# Mutating a minibinder against a Kribbella PKD domain-containing protein

The target is a PKD domain-containing protein from an unclassified Kribbella, or possibly one domain of it. The site centres on a largely hydrophobic strand near its C-terminus, together with nearby strands and loops.

Target sequence: MVLFPALAVKVQPRGRTLVNLDTIVYTDESKVSTSTVTLLGFPVVVEATPVSYSWNFGDGTPALTTSTPGKPYPAKEITHKYIKRGAVRLTLTTSYAARFNVADTGWQYVDGTVPVTGPATPLQVREAVPVLVDPPG

Starting minibinder, 85 residues: KFLYLYLKIDDDDEYFRFRAENDDDDDFFFLFLKFDDDDDDFYNFQQFEEVYFALRTLYASGKISSFSYSPADDGDGVFFNFRLA

Co-folded model of the target and the binder:
């Protein structure tokens, strides 16, 4: 049982994108997580709710913080344009609000949030150059 | 008359090659991007995005003076056109 799930970045296109073309990011595993643990002999229900998402694009640009987990094509909710070719590794840090209930005595809310960084998603950024050519003569 | 539109990736071989055809106007060229019935929607969108990117880049660099596109009525592709600078 995982109290605060570590979520991965999903990308479109997968594995490879182009400089100056939109890369779509999202996570499709975000959900409210409920777990029960035993503490000092009492059952404690812990509820973790994702409340913010910090996207590290792996290219040195500042992380982007969103309140939604993004959506794939066709919605394309969250996009990023890479400017320099090279290998990058994208990570998502999900911040959870937490509350707990000790032996059904009522819900108590944890101050602040719990940030959890997920596994890196590799992506190759390539540079494309369009050309117009006459047919060979 | 026709031209080839290429995307060269990281100085390697061409990634896409499309044939653009001329009609009555020497500088006006026409290209149909056909979507394969077996491909998923994202793949078709990616193909569209790459042709659009190519034409936008040629426009920004002064190689073409205008371009536009229109989806086909039956949803099986996109018509692109462009004018040489």
């Amino acid at each position: 049982m995982v109290l605060f799930p570590a979520l991965a970045v999903k990308v479109q296109p997968r594995g490879r994108t182009l400089v100056n073309l939109d890369t779509i990011v999202y996570t499709d595993e975000s959900k409210v997580s409920t777990s029960t643990v035993t503490l000092l002999g009492f059952p404690v229900v812990v509820e973790a709710t994702p409340v913010s998402y910090s996207w590290n694009f792996g290219d040195g640009t500042p992380a982007l913080t969103t309140s939604t987990p993004g959506k794939p094509y066709p919605a394309k909710e969250i996009t990023h344009k890479y400017i320099k070719r090279g290998a990058v590794r994208l990570t998502l840090t999900t911040s959870y609000a937490a509350r707990f209930n000790v032996a059904d005595t009522g819900w108590q809310y944890v101050d602040g949030t719990v940030p959890v960084t997920g596994p890196a998603t590799p992506l190759q950024v390539r540079e494309a150059v369009p050309v117009l050519v006459d047919p060979p003569g | 008359k026709f031209l080839y539109l290429y995307l060269k990736i990281d100085d390697d071989d061409e990634y896409f090659r499309f044939r653009a055809e001329n009609d009555d106007d020497d500088d006006f060229f026409f290209l149909f991007l056909k979507f394969d019935d077996d491909d998923d929607d994202f793949y078709n969108f990616q193909q569209f995005e790459e042709v659009y990117f190519a034409l936008r880049t040629l426009y920004a660099s002064g190689k073409i003076s205008s371009f536009s596109y229109s989806p086909a009525d039956d949803g099986d592709g996109v018509f692109f056109n462009f004018r040489l600078a």

The binder's first strand pairs with that target strand through backbone hydrogen bonds to V129, V131 and V133, while its helix covers a surface reaching from the target's Y73 to P130. All structures here, and all gains or losses in binding, are computed rather than measured. Each round mutates the baseline, the best design so far.

## Round 1: A54G

A54, in the binder's helix, rests on the target's P130. Predicted binding after A54G is worse than the baseline's. Glycine hardly reaches the proline, so the likely cost is a well-placed methyl group, and perhaps some helix stability.

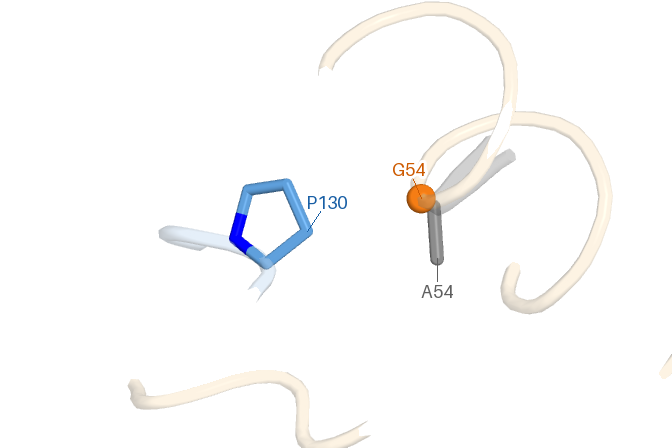
A54G beside the target's P130, with the old side chain in gray, the new one in orange and target residues in blue. In every panel, a dashed line is a polar contact in that particular model; the discussion ignores those that don't recur across predictions.

## Round 2: F45Y

The binder's helix residue F45 lies against the target's Y73 and K76. The F45Y variant is modelled to bind more strongly and becomes the baseline. The ring keeps both contacts and adds a hydrogen bond to K76, suggesting that the hydroxyl finds a polar partner without sacrificing packing.

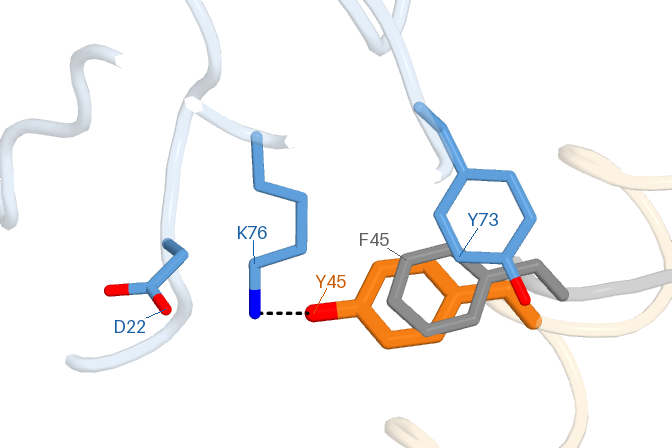
F45Y with the target's D22, Y73 and K76.

## Round 3: L3I

L3, in the binder's first strand, touches the target's D134. Built into the baseline, L3I preserves predicted binding and is not kept. Isoleucine contacts the target's L132 and V133 instead, apparently an even trade.

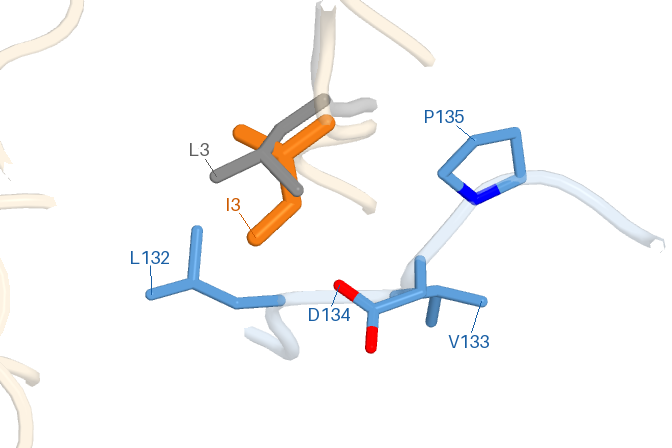
L3I with target residues L132 to P135.

## Round 4: E50M

The binder's helix residue E50 leans on the target's L18. The E50M variant is computed to be an equivalent binder, so glutamate stays. Methionine also contacts L18, which probably needs only an aliphatic stretch of side chain.

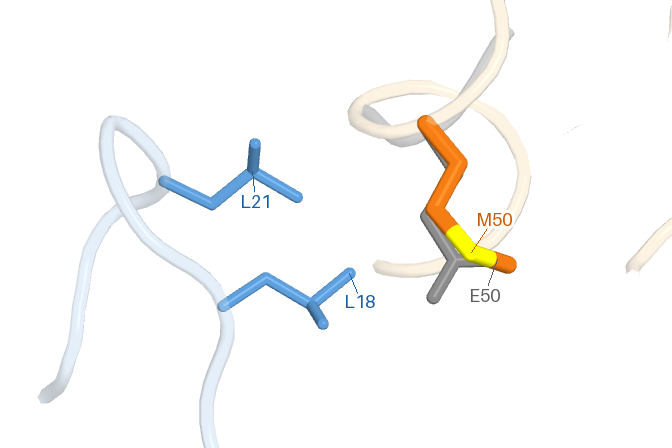
E50M with the target's L18 and L21.

## Round 5: E49G

E49, next door in the helix, only grazes the target's L21. E49G greatly weakens predicted binding. Glycine is just as marginal against L21, but other binder residues rearrange: F42 leaves the target's Y73, and Y45 trades its hydrogen bond to K76 for contacts with Q12, P13 and D22. Glycine may loosen the helix and alter how it sits.

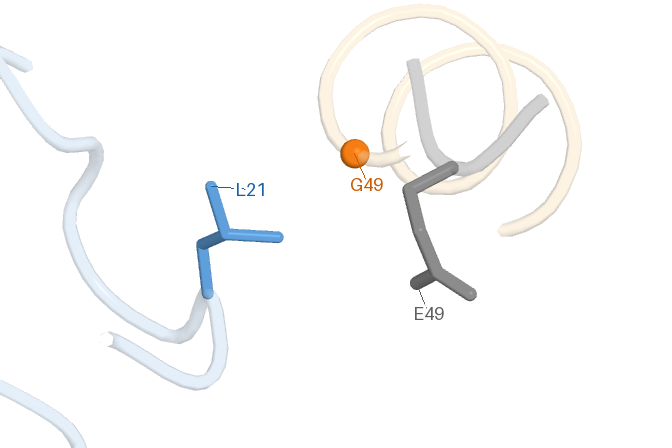
E49G beside the target's L21.

## Round 6: Y6D and E49Q

Y6, in the binder's first strand, pairs with the backbone of the target's V131 and covers V131 and V133; the binder's E49 still just brushes L21. With Y6D and E49Q together, predicted binding is better than the baseline's, and both are carried forward.

D6 keeps the backbone bond and the V133 contact. Q49 settles against the target's L21 and hydrogen-bonds to the D22 backbone, while Y45 switches its hydrogen bond from K76 to D22. The binder's D12 and E14 also gain salt bridges to the target's R126 and R16. A neutral amide plausibly suits the acidic D22 neighbourhood, but neither mutation is tested alone.

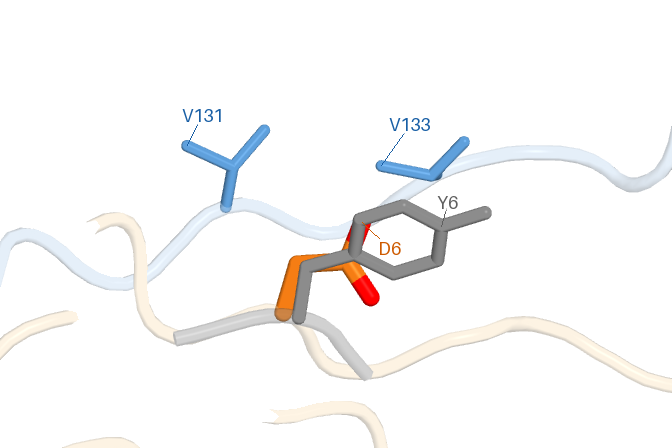
Y6D with the target's V131 and V133.

## Round 7: D10L

D10, in the loop after the binder's first strand, forms salt bridges with the target's R85 and R126 and hydrogen bonds with the E127 backbone. The D10L variant is predicted to bind more strongly and becomes the baseline.

Leucine retains the backbone pairing with E127 and nestles among R85, E127 and V129. Both salt bridges go, as does the one from the binder's D12. Nonpolar packing seems worth more here than ion pairs, which must compete with water.

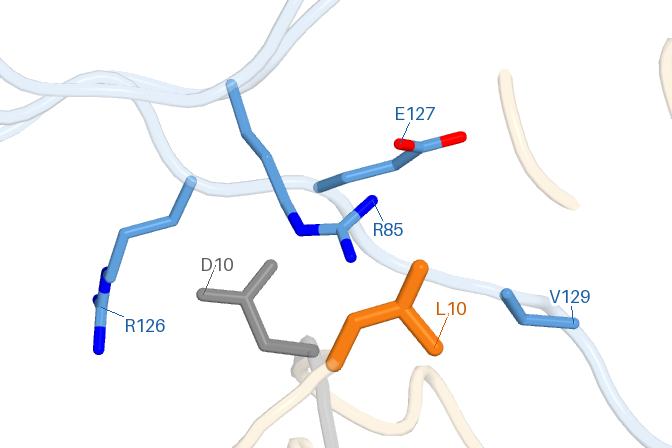
D10L with the target's R85, R126, E127 and V129.

## Round 8: D11G

The binder's next loop residue, D11, forms a salt bridge with the target's R85. Introduced into the baseline, D11G preserves computed binding and is not adopted. The bridge disappears, but the binder's L10 gains a backbone hydrogen bond to R85, which may compensate.

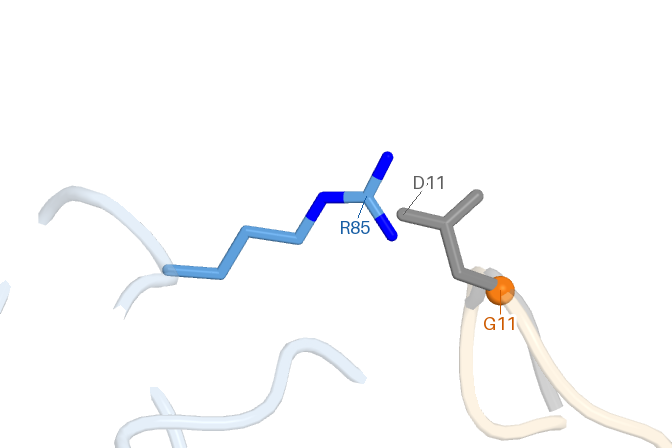
D11G beside the target's R85.

## Round 9: D6S and F16Y

The binder's D6 pairs with the target's V131 and touches V133; F16, in the second strand, skims the target's L18 and R126. Set against the baseline, the double variant is a far weaker predicted binder.

S6 keeps only the backbone bond, Y16 hydrogen-bonds to the target's R16, and the binder's Y4 comes off P135. Thinner packing along the paired strand could explain the loss, though either mutation may be responsible.

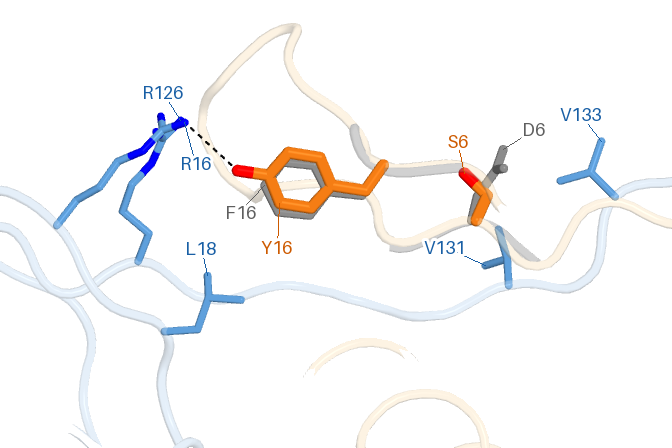
D6S and F16Y with the target's R16, L18, R126, V131 and V133.

## Round 10: Y4M and A54F

The binder's strand residue Y4 pairs with the target's V133 and lies against P135, while A54 in the helix sits on P130. Together, Y4M and A54F sharply weaken modelled binding.

M4 keeps the pairing but loses P135. F54 spreads across the target's P130, V131 and L132, and the binder's F82 loses contact with L132. Crowding at 54 and the missing ring at 4 are both plausible causes.

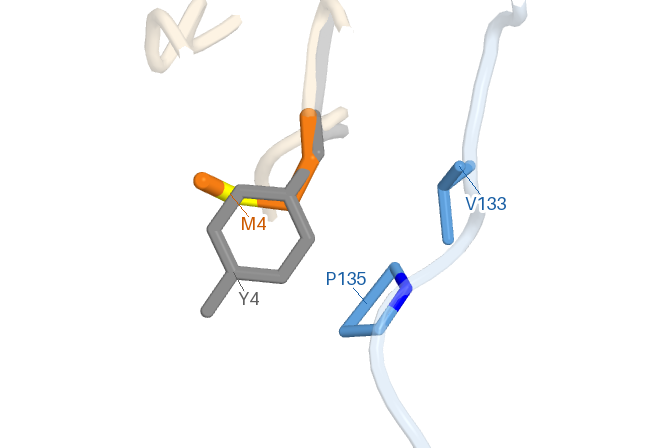
Y4M with the target's V133 and P135.

## Round 11: Y4F

The binder's Y4, alongside the target's V133 and P135, now changes alone. Predicted binding after Y4F is on par with the baseline's, and tyrosine stays. Phenylalanine preserves both interactions, so the hydroxyl looks dispensable.

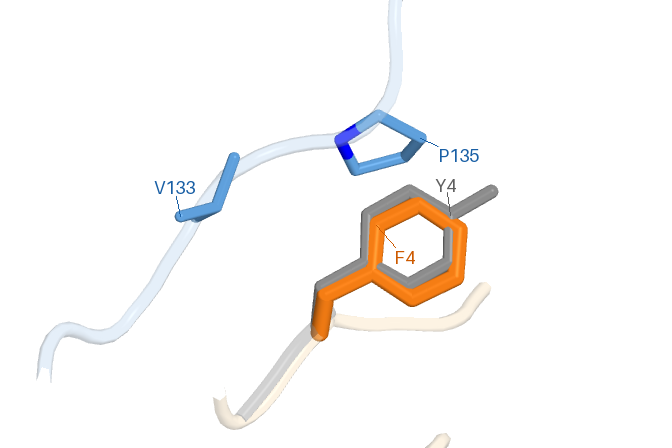
Y4F with the target's V133 and P135.

## Round 12: L3K

Lysine replaces the binder's L3, which rests against the target's D134. The variant is expected to bind about as strongly as the baseline and is set aside. K3 makes a salt bridge with D134, while the binder's Y4 loses its P135 contact; the two may cancel.

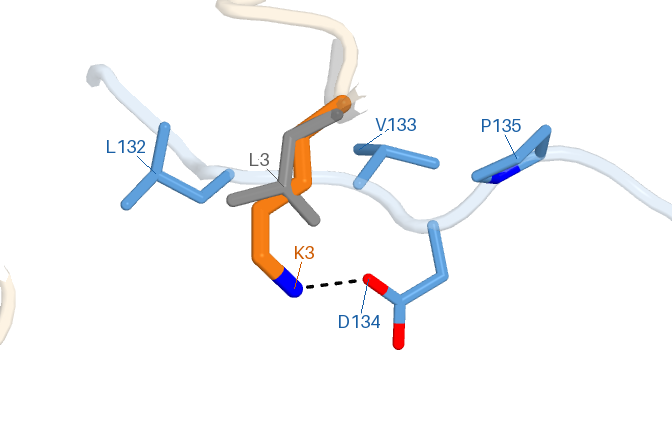
L3K with target residues L132 to P135.

## Round 13: Q46E

Q46, in the binder's helix, makes only glancing contact with the target's P13, L18 and L21. Placed in the baseline, Q46E loosens predicted binding. Glutamate just brushes P13, and the contacts do not explain the loss. A charge near this nonpolar patch may be costly.

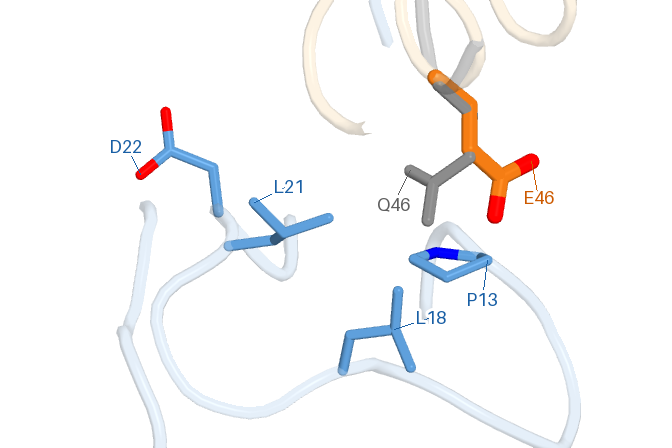
Q46E with the target's P13, L18, L21 and D22.

## Round 14: L3R

The binder's L3, still against the target's D134, becomes arginine. The L3R variant is modelled as an equivalent binder, so leucine remains. R3 forms a salt bridge with D134 with no contact lost elsewhere, suggesting that this ion pair offers little over leucine.

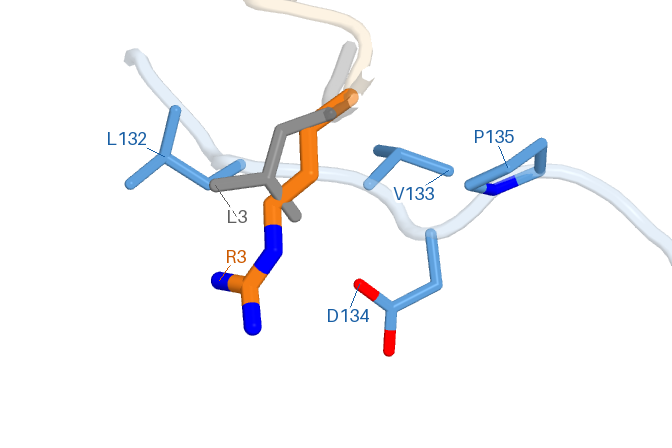
L3R with target residues L132 to P135.

## Round 15: F2Y and E14R

The binder's strand residue F2 touches the target's P135, and its loop residue E14 forms a salt bridge with R126. F2Y with E14R weakens computed binding. Y2 keeps the proline contact, whereas R14 loses the bridge and sits near the target's R16. Charge repulsion is the likelier cause, though it is not isolated.

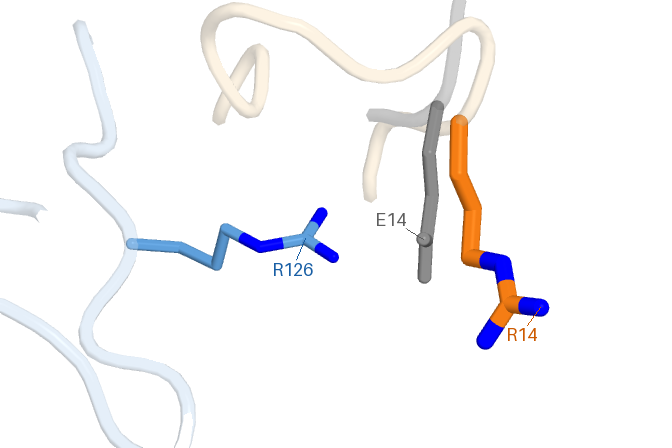
E14R with the target's R126.

## Round 16: L7V and R17P

L7, in the binder's first strand, fits against the target's A128 and P130; R17, in the second, scarcely reaches V133. Predicted binding after L7V and R17P is far worse than the baseline's.

The shorter valine only skims target residues A128 to P130, and P17 has no lasting target contact. Lost packing may matter, as may proline's tendency to disrupt a strand; the two cannot be separated here.

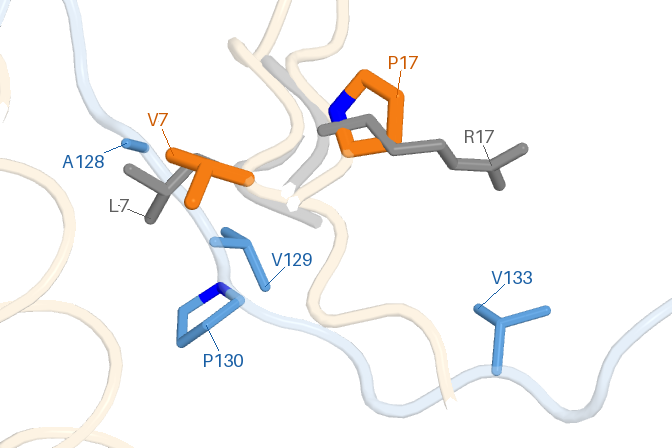
L7V and R17P with the target's A128, V129, P130 and V133.

## Round 17: F42H

F42, in the binder's helix, sits among the target's Q12, P13, I24 and Y73. The F42H variant is predicted to bind much less strongly than the baseline.

Of those partners histidine keeps only Q12, turning instead to the target's R14 and the V11 backbone. Elsewhere, the binder's Y45 loses its hydrogen bond to D22, I9 leaves A128, and F53 leaves N20. The smaller, polar ring probably fails to anchor this patch, letting the binder shift.

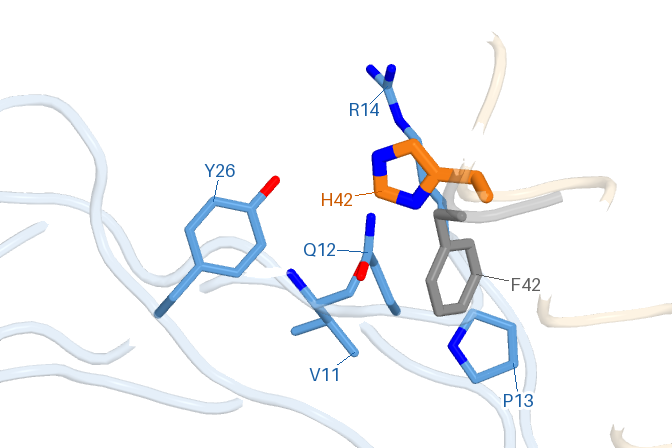
F42H, with the old binder laid onto the new pose, beside the target's V11, Q12, P13, R14 and Y26.

## The best design: Y6D, D10L, F45Y and E49Q

The baseline reached in round 7 is the best overall. Its predicted binding is far better than the starting design's, and its interface is modelled with confidence.

Final sequence: KFLYLDLKILDDDEYFRFRAENDDDDDFFFLFLKFDDDDDDFYNYQQFQEVYFALRTLYASGKISSFSYSPADDGDGVFFNFRLA

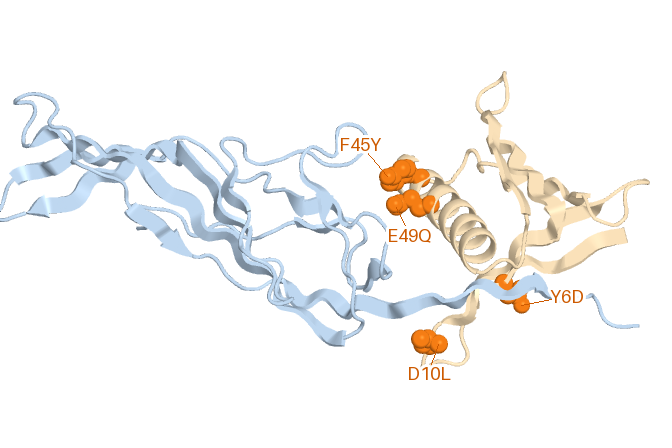
The final complex, with the target in pale blue, the binder in pale orange and side chains that differ from the start as orange spheres.

## What this target wants from a binder

The predictions favor backbone pairing of binder positions 4, 6, 8 and 10 with the target's V133, V131, V129 and E127, supported by nonpolar packing. Leucine is preferred to aspartate at 10, and tyrosine or phenylalanine serves at 4. Leucine at 7, aspartate at 6 and an acid at 14 look worth keeping, though that evidence comes from paired mutations.

On the binder's helix, they favor phenylalanine at 42 for the patch around the target's P13 and I24, tyrosine at 45 for packing and hydrogen bonding, and alanine at 54 against P130. Glutamine at 49, introduced along with D6, appears to suit the target's L21 and D22. Binder positions 3, 11 and 50 tolerate the substitutions tried, and a salt bridge to the target's D134 brings no predicted gain.

The predictions argue against glycine at binder positions 49 and 54, histidine at 42 and glutamate at 46. Less certainly, they also disfavor a bulky residue at 54, a positive charge at 14 and proline in the second strand.